# Side-chain swaps in a minibinder against a clostridial NADH-quinone oxidoreductase

The starting design was a 75-residue, four-helix minibinder, modelled with its first two helices lying against NADH-quinone oxidoreductase from Clostridia. The target sequence may represent just one domain of that protein.

Target: MDKQIKLVEKLAKKFKDKVAVLEEEPGTLYVNKDDVLDVMGTIKDKYHFNMLLDSTAVDYEEKMVAVYHLMSLPECDQLKVKVNLEREDPRLSSVVSLWAAANLMERETYDLLGIIYEGHPDLKRVLCSDDFEGHPLRKDYKVEARR

Starting binder: MTEDQRFVRAAERRFGIRVEDLEGDQQLAFAYAYRAIKAGIRPEDVERLMRAAGRSPSVIAHTVAWVRVMQEPRQ

The predicted pose of the binder on its target:
């Protein structure tokens, strides 16, 4: 944890107003949604985070938060990145151009939560059928929707 | 050496490739296997969950192989 906190503090100084660190989450780097490709590209290329372990999201009702877990290989340093999104129009740039593994992970998150990954080459549902209504991990999803 | 470094080295030895050289579905399989190992999910359950989730047979097979190698008890 100390190593992750020091890394996040270093990145916060590097990226200035493009990122933030919350006092209650000192090991997490928050990236502004409009700066995702710029910041994440630098994290990959200059800080050598060459493996995307997870791309997912959490629905907090008032907002949606994209979450990325990155790893530098072979060093195995980890970095957690979060991006606050508007819940009613959750969208941000796809990171498939940075990590090929994001292709399927972004499709999964789109399928379950409805986040639009701009620039994704084939953003289609994976788990739910194309005609499935809604996104089952959203907090406003209604399981009784069939009548 | 950390637990994560041990996992990476075991995987490199088993599959004969450096983890930084993984591409495409191999990266995806590594990421899923790493998450499954951290969550303590058995290989049989990983396969069942990934099949139910509609993952390709190739990605499932690589992921399960990674989980089995990395979760085997040390003998």
């Amino acid at each position: 944890m100390d190593k992750q906190i020091k890394l996040v503090e270093k990145l916060a100084k590097k990226f200035k107003d493009k990122v933030a660190v919350l006092e209650e989450e000192p090991g997490t780097l928050y990236v502004n949604k409009d700066d995702v490709l710029d910041v994440m590209g630098t994290i990959k290329d200059k800080y050598h985070f060459n493996m995307l372990l997870d791309s997912t999201a959490v629905d907090y009702e008032e907002k949606m938060v994209a979450v990325y877990h990155l790893m530098s290989l072979p060093e195995c340093d980890q970095l957690k990145v979060k991006v606050n999104l508007e819940r009613e129009d959750p969208r941000l740039s796809s990171v498939v151009s940075l990590w090929a593994a994001a292709n399927l992970m972004e499709r999964e998150t789109y399928d379950l939560l409805g986040i639009i990954y701009e620039g994704h080459p084939d953003l289609k549902r994976v788990l739910c059928s194309d005609d499935f209504e809604g996104h089952p991990l959203r907090k406003d999803y209604k399981v009784e929707a069939r009548r | 050496m950390t637990e994560d470094q041990r996992f990476v080295r075991a995987a490199e030895r088993r599959f004969g490739i450096r983890v930084e050289d993984l591409e495409g579905d191999q990266q995806l399989a590594f990421a899923y296997a790493y998450r499954a190992i951290k969550a303590g999910i058995r290989p049989e359950d990983v396969e069942r969950l990934m099949r139910a989730a509609g993952r390709s047979p190739s990605v499932i097979a690589h992921t399960v192989a990674w989980v089995r190698v990395m979760q085997e008890p040390r003998q």

On the binder's helix 1, Asp4, Gln5 and Val8 gathered around target Cys76. Helix 2 laid Phe30, Ala31 and Tyr34 across a hydrophobic patch formed by target Met51, Leu53, Met71 and Leu73, while binder Leu28 and Tyr32 reached the target helix carrying Leu104. Salt bridges joined binder Arg35 to target Asp54 and binder Arg55 to target Glu108.

Every structure and outcome here was computed, and none was measured. Each candidate was built from, and compared with, the best design so far, called the parent sequence.

## 1. Q27Y

With Q27Y, in helix 2, predicted affinity fell sharply. Binder Gln27 had rested against target Met51, but the tyrosine version could not be placed reliably on the target. A rigid aromatic ring may have been too bulky for the space a flexible glutamine occupied, although no dependable structure was available to confirm this.

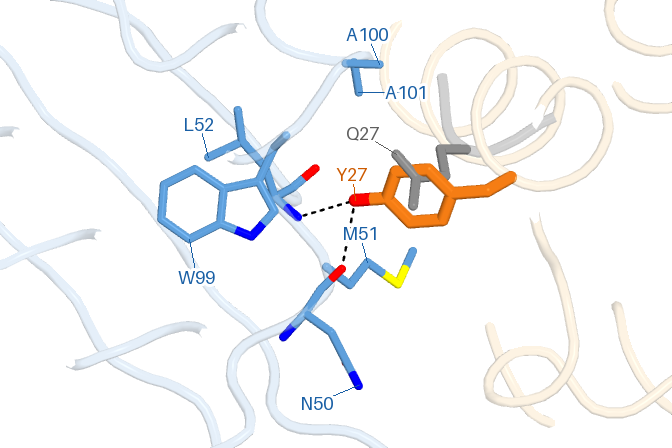
The Q27Y swap, with the old side chain in gray, the new one in orange, and target residues including Asn50, Met51 and Trp99 in blue. These views use one predicted model apiece and draw its polar contacts as dashes; some don't hold up in repeat predictions, and the text doesn't count them.

## 2. R35Y

The helix 2 swap R35Y made the candidate much less likely to bind, by the model. Binder Arg35 had lain against target Asp54 and formed a salt bridge with it. No trustworthy binding arrangement emerged with tyrosine. A neutral ring cannot supply arginine's positive charge, so losing that pairing was a plausible cause.

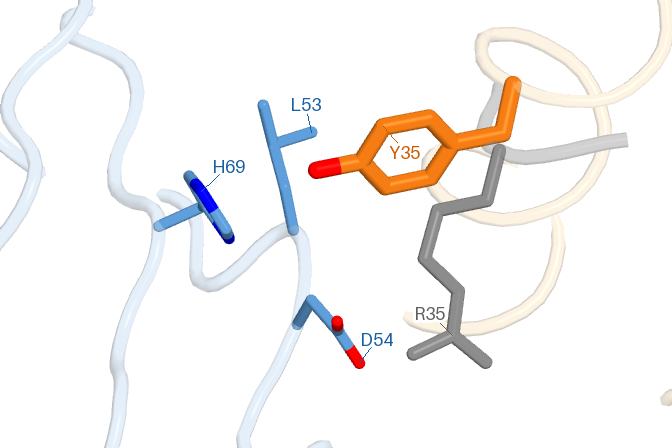
R35Y beside target Leu53, Asp54 and His69.

## 3. A53K

Predicted affinity rose with A53K, in helix 3. Binder Ala53 had only grazed target Val126, whereas Lys53 lay against target Leu127. Lysine carries its charge at the end of a hydrocarbon chain, which may have reached a nonpolar surface that alanine could not.

Elsewhere, binder Arg35 gained a hydrogen bond to the backbone of target Leu53, and binder Tyr32 lost its hydrogen bond to target Glu108, so the benefit need not have been purely local. A53K was carried forward into the parent sequence.

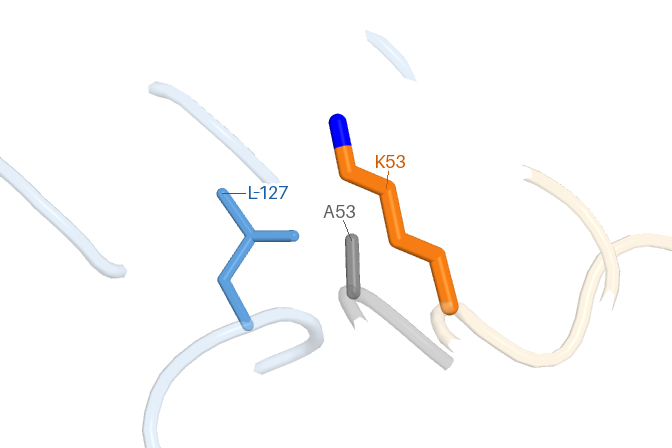
A53K beside target Leu127.

## 4. G24A

G24A, in the loop before helix 2, greatly reduced predicted binding. Binder Gly24 had made only glancing contact with target Ala100, and the alanine candidate yielded no convincing complex. Glycine fits tight spaces and adopts backbone angles that other residues disfavor. Either property could explain why one added methyl group mattered so much.

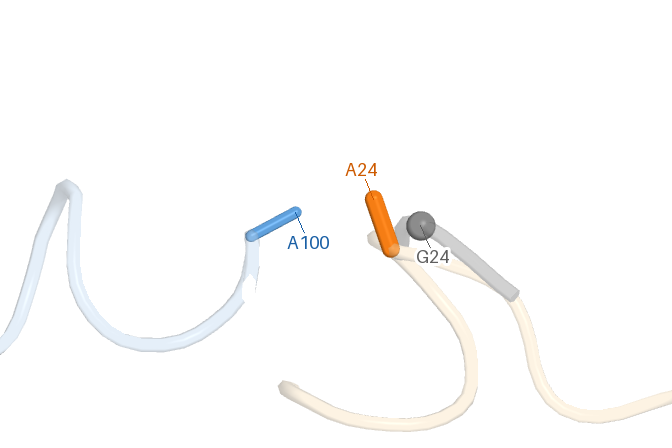
G24A beside target Ala100.

## 5. A11I, Q26E and P73V

This candidate combined A11I in helix 1, Q26E in helix 2 and P73V in helix 4, and predicted affinity rose substantially. None of these binder positions kept a consistent contact with the target before or after, so direct contacts did not explain the gain.

Isoleucine might have improved packing within the binder, glutamate might have adjusted its electrostatics, and replacing proline might have steadied a helix by restoring a backbone hydrogen-bond donor. No swap was tested alone, so none could take the credit. All three joined A53K in the parent sequence.

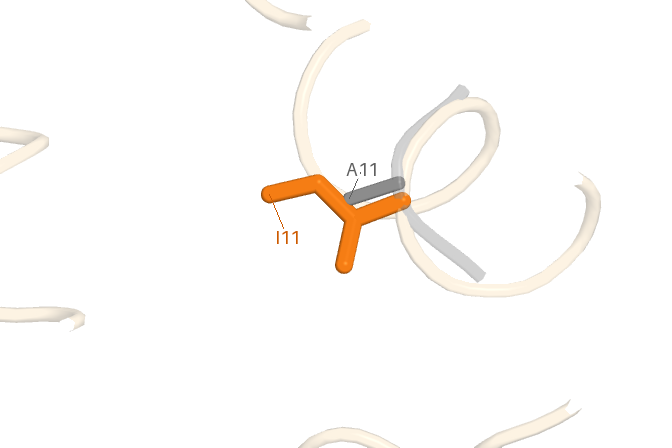
A11I, with no target residue near enough to be drawn.

## 6. E20R, F30N and R55K

Predicted binding was strongly reduced when the loop swaps E20R and R55K accompanied F30N in helix 2. Binder Glu20 had touched target Pro74; Arg20 instead met target His48, hydrogen-bonded to the Leu73 backbone and formed a salt bridge with Glu75. However, binder Asn30 kept only target Met51 from the patch that phenylalanine had covered. Binder Lys55 lacked arginine's salt bridge to target Glu108 and merely brushed target Leu104.

Binder Gln27 also shifted from target Met51 toward Trp99, and binder Asp4 lost its hydrogen bond to target Gln78. The new polar contacts apparently could not make up for the combined losses.

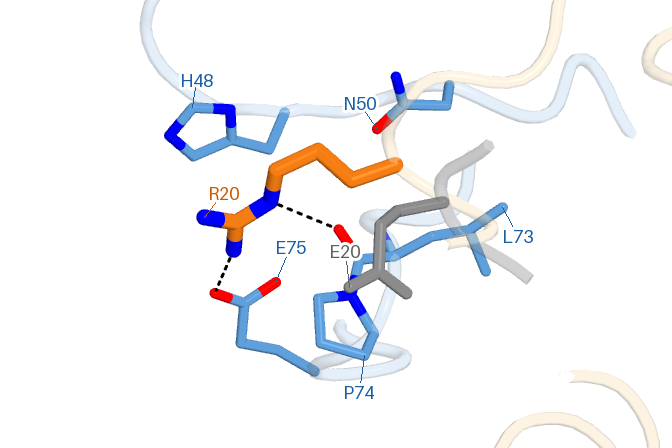
E20R among target His48, Asn50, Leu73, Pro74 and Glu75.

## 7. R13K, E20Q and L22F

Together, R13K in helix 1 and the loop swaps E20Q and L22F left the candidate far less likely to bind, by the model. In the parent sequence, Arg13 had no stable target contact, Glu20 lay against target Pro74, and Leu22 skimmed target Met51. The new complex was too uncertain to interpret, and this comparison could not separate the three swaps.

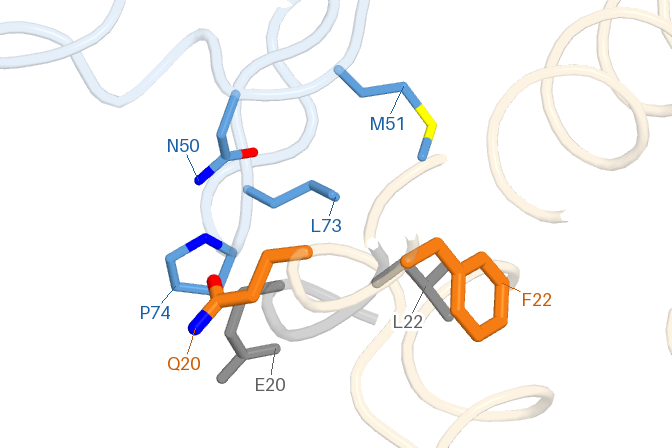
E20Q and L22F near target Asn50, Met51, Leu73 and Pro74.

## 8. Y32F

Y32F removed a single hydroxyl group from helix 2, and predicted affinity fell steeply. Binder Tyr32 had lightly touched target Leu104 and Glu108; Phe32 retained only the slight contact with Leu104. Binder Asp4, Val19 and Phe30 also lost their respective contacts with target Met71, Pro74 and Leu53.

A broken hydrogen bond to target Glu108 was an unlikely explanation, because that bond had already disappeared with A53K. The scattered losses suggested a change in how the binder sat, but did not reveal its cause.

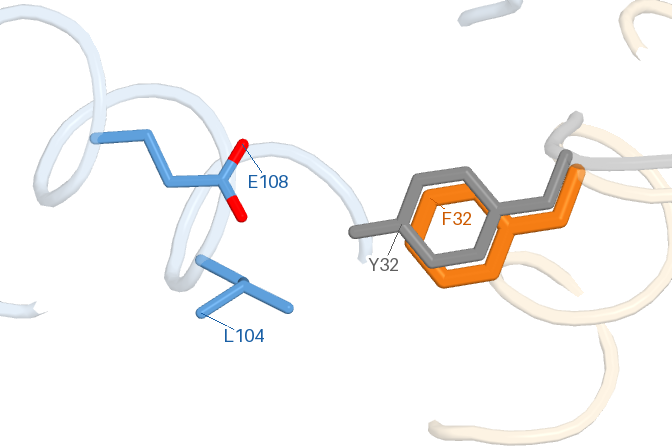
Y32F beside target Leu104 and Glu108.

## 9. V69T

Predicted binding was essentially unchanged by V69T, in helix 4. Neither side chain engaged the target consistently, although binder Leu28 lost contact with target Leu104. Threonine resembles valine in size and branching, which may have made it tolerable here. The parent sequence kept its valine.

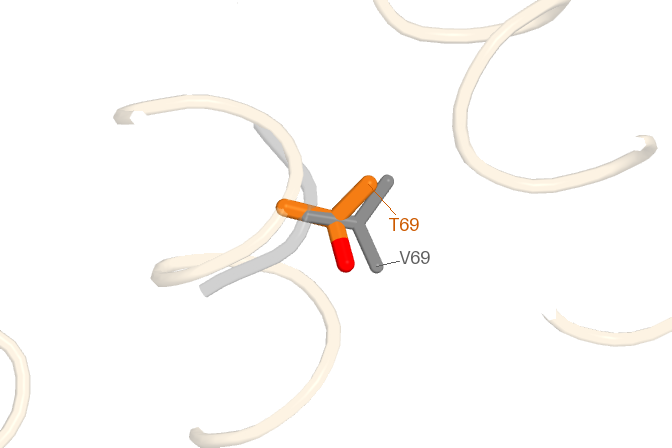
V69T, with no target residue within drawing range.

## 10. E12Q, F30L and A31G

A large fall in predicted affinity followed E12Q in helix 1 combined with F30L and A31G in helix 2. Binder residue 12 grazed target Pro74 in both forms. Binder Leu30 kept target Met51 but no longer reached Leu53 or Leu73, and binder Gly31 lost alanine's contact with target Leu53. Nearby, binder Gln27, Leu28 and Arg35 also lost packing contacts.

Shrinking two adjacent side chains probably left the hydrophobic patch poorly covered, and glycine may also have loosened the helix. Their separate contributions remained unknown.

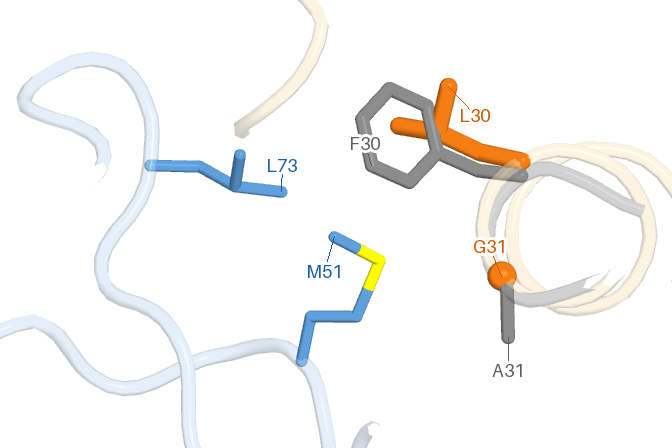
F30L and A31G near target Met51 and Leu73, with the old binder overlaid on the new pose.

## 11. E12Y, Q27N and Y32D

E12Y in helix 1, with Q27N and Y32D in helix 2, reduced predicted binding. Binder Tyr12 and Asp32 lacked even the light target contacts of their predecessors. Binder Asn27 still met target Met51 but lost glutamine's hydrogen bond to the target Asn50 backbone, perhaps because it was one carbon shorter.

Binder Lys53 gained a salt bridge to target Glu108, while binder Phe30 lost target Leu73. The decline was smaller than with Y32F alone, so the cost of replacing that tyrosine seemed to depend on the replacement or its accompanying swaps.

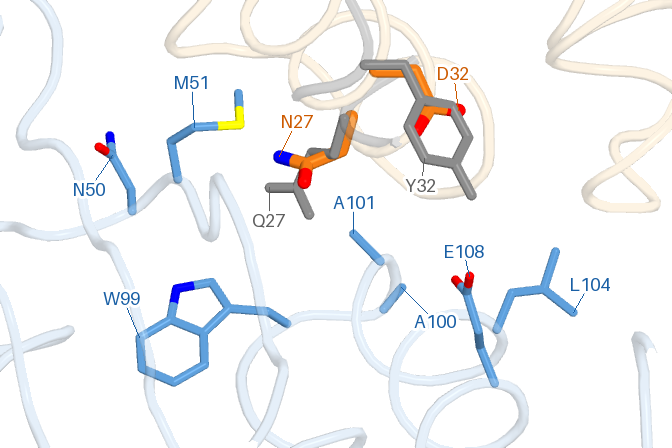
Q27N and Y32D with target residues including Asn50, Met51, Leu104 and Glu108.

## 12. L22F

On its own, the loop swap L22F made binding much less likely, by the model. Binder Leu22 had just reached target Met51, whereas Phe22 made no lasting target contact. Binder Arg35 also lost its hydrogen bond to the target Leu53 backbone.

These modest changes did not fully explain so large a decline; the ring may have disturbed the binder's own packing. L22F could therefore have accounted for the result of candidate 7, though the other swaps there were not shown to be harmless.

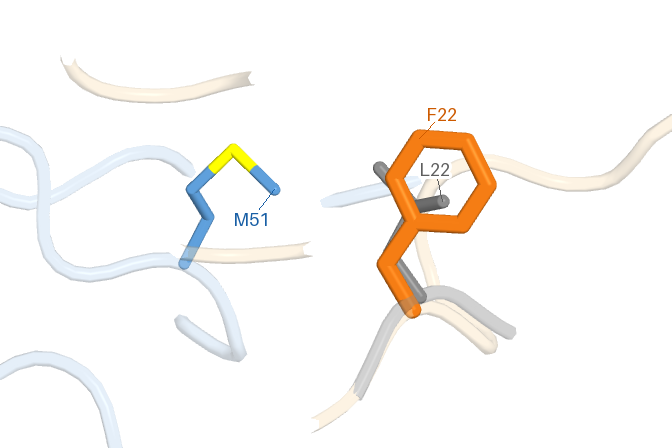
L22F beside target Met51.

## 13. R35Y

R35Y recurred on the updated parent sequence, and predicted affinity again fell sharply. Binder Arg35 had by then held both the salt bridge to target Asp54 and a hydrogen bond to the target Leu53 backbone. With tyrosine, the binder's placement was once more unresolved. The same result in two backgrounds strengthened the inference that this site favored arginine's charge and reach.

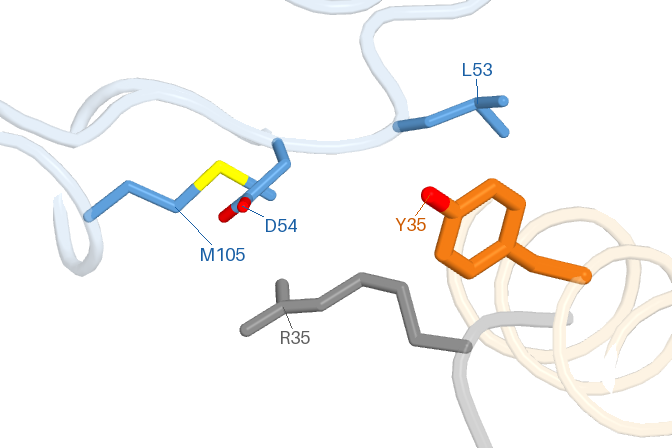
R35Y near target Leu53, Asp54 and Met105.

## 14. Y34L

Predicted binding was greatly reduced by Y34L, in helix 2. Leucine preserved tyrosine's contacts with target Leu53 and Met71 but could not hydrogen-bond to target Gln78. Binder Phe30 also lost contact with target Leu53. Tyrosine thus appeared to do two jobs, covering nonpolar surface with its ring and engaging a polar neighbor with its hydroxyl.

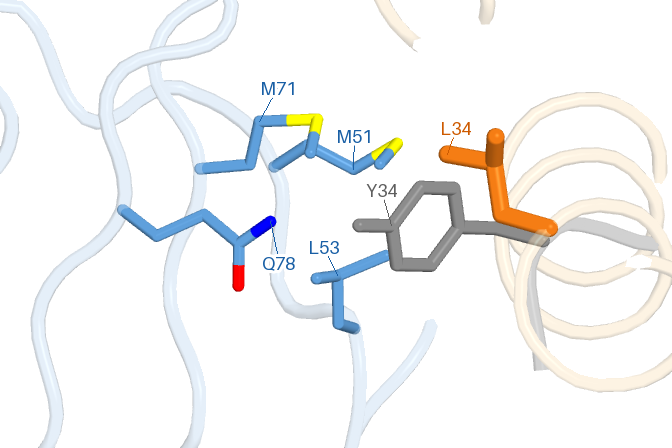
Y34L among target Met51, Leu53, Met71 and Gln78.

## 15. F30N

With F30N alone, in helix 2, predicted affinity fell a long way. Binder Phe30 had spanned target Met51, Leu53 and Leu73, while Asn30 scarcely reached Met51. Binder Gln27 left target Met51 and hydrogen-bonded to the target Ala100 backbone, as in candidate 6.

A small polar amide is a poor match for a broad hydrophobic surface. Leucine had also covered less of it in candidate 10, suggesting that size mattered alongside hydrophobicity.

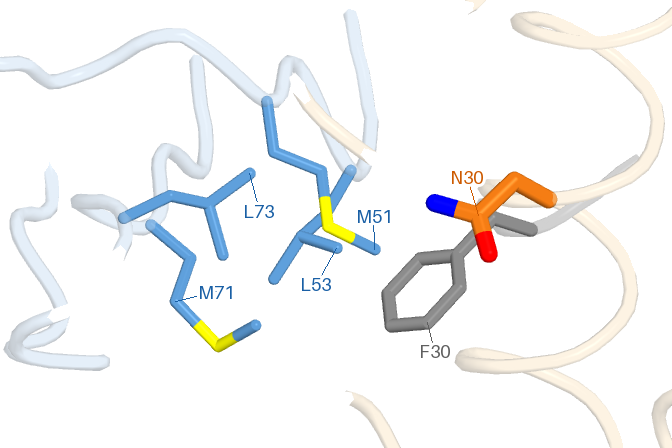
F30N near target Met51, Leu53, Met71 and Leu73.

## 16. D4A, V19S and A31L

The model rated a candidate with D4A in helix 1, V19S in the following loop and A31L in helix 2 far less likely to bind. Binder Ala4 retained target Cys76 but lost the Met71 contact and Gln78 hydrogen bond. Binder Ser19 kept target Leu73, lost Pro74 and gained a backbone hydrogen bond to Asn50.

Binder Leu31 reached target Met51 as well as Leu53, but binder Gln27 and Phe30 lost their respective contacts with those same residues. The larger side chain may have displaced its neighbors, although its effect was not isolated. None of these swaps was kept.

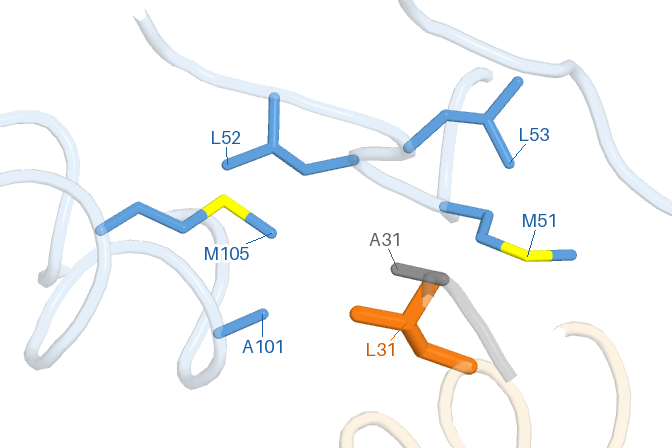
A31L among target Met51, Leu52, Leu53, Ala101 and Met105.

## The resulting design

Candidate 5 was the best overall, carrying A11I, Q26E, A53K and P73V. Its predicted affinity was far above that of the starting design, and its interface was modelled with confidence.

Final binder: MTEDQRFVRAIERRFGIRVEDLEGDEQLAFAYAYRAIKAGIRPEDVERLMRAKGRSPSVIAHTVAWVRVMQEVRQ

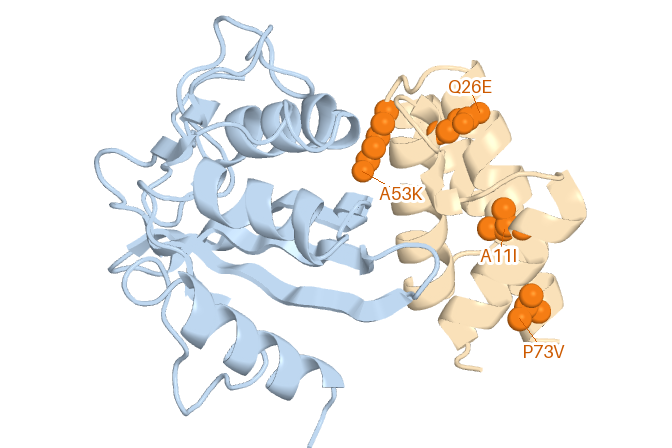
The whole final complex, with the target in pale blue, the binder in pale orange and side chains that differ from the start as orange spheres.

## What this target wants from a binder

The predictions favored an interface centered on helix 2. The clearest preferences were a broad hydrophobic ring at binder position 30 over target Met51, Leu53 and Leu73, a tyrosine at 34 reaching target Gln78, and an arginine at 35 paired with target Asp54. Single swaps also supported keeping binder Leu22, Gly24, Gln27 and Tyr32, despite their mostly light contacts. Evidence for binder Asp4, Val19, Ala31 and Arg55 came only from combined swaps.

Predicted gains came from a lysine at binder position 53, long enough to reach target Leu127, and from A11I, Q26E and P73V as a group outside the contact surface. The predictions disfavored shrinking the binder's central aromatic residues, replacing its Arg35 with a neutral ring, and adding bulk at its positions 22, 24 and 27.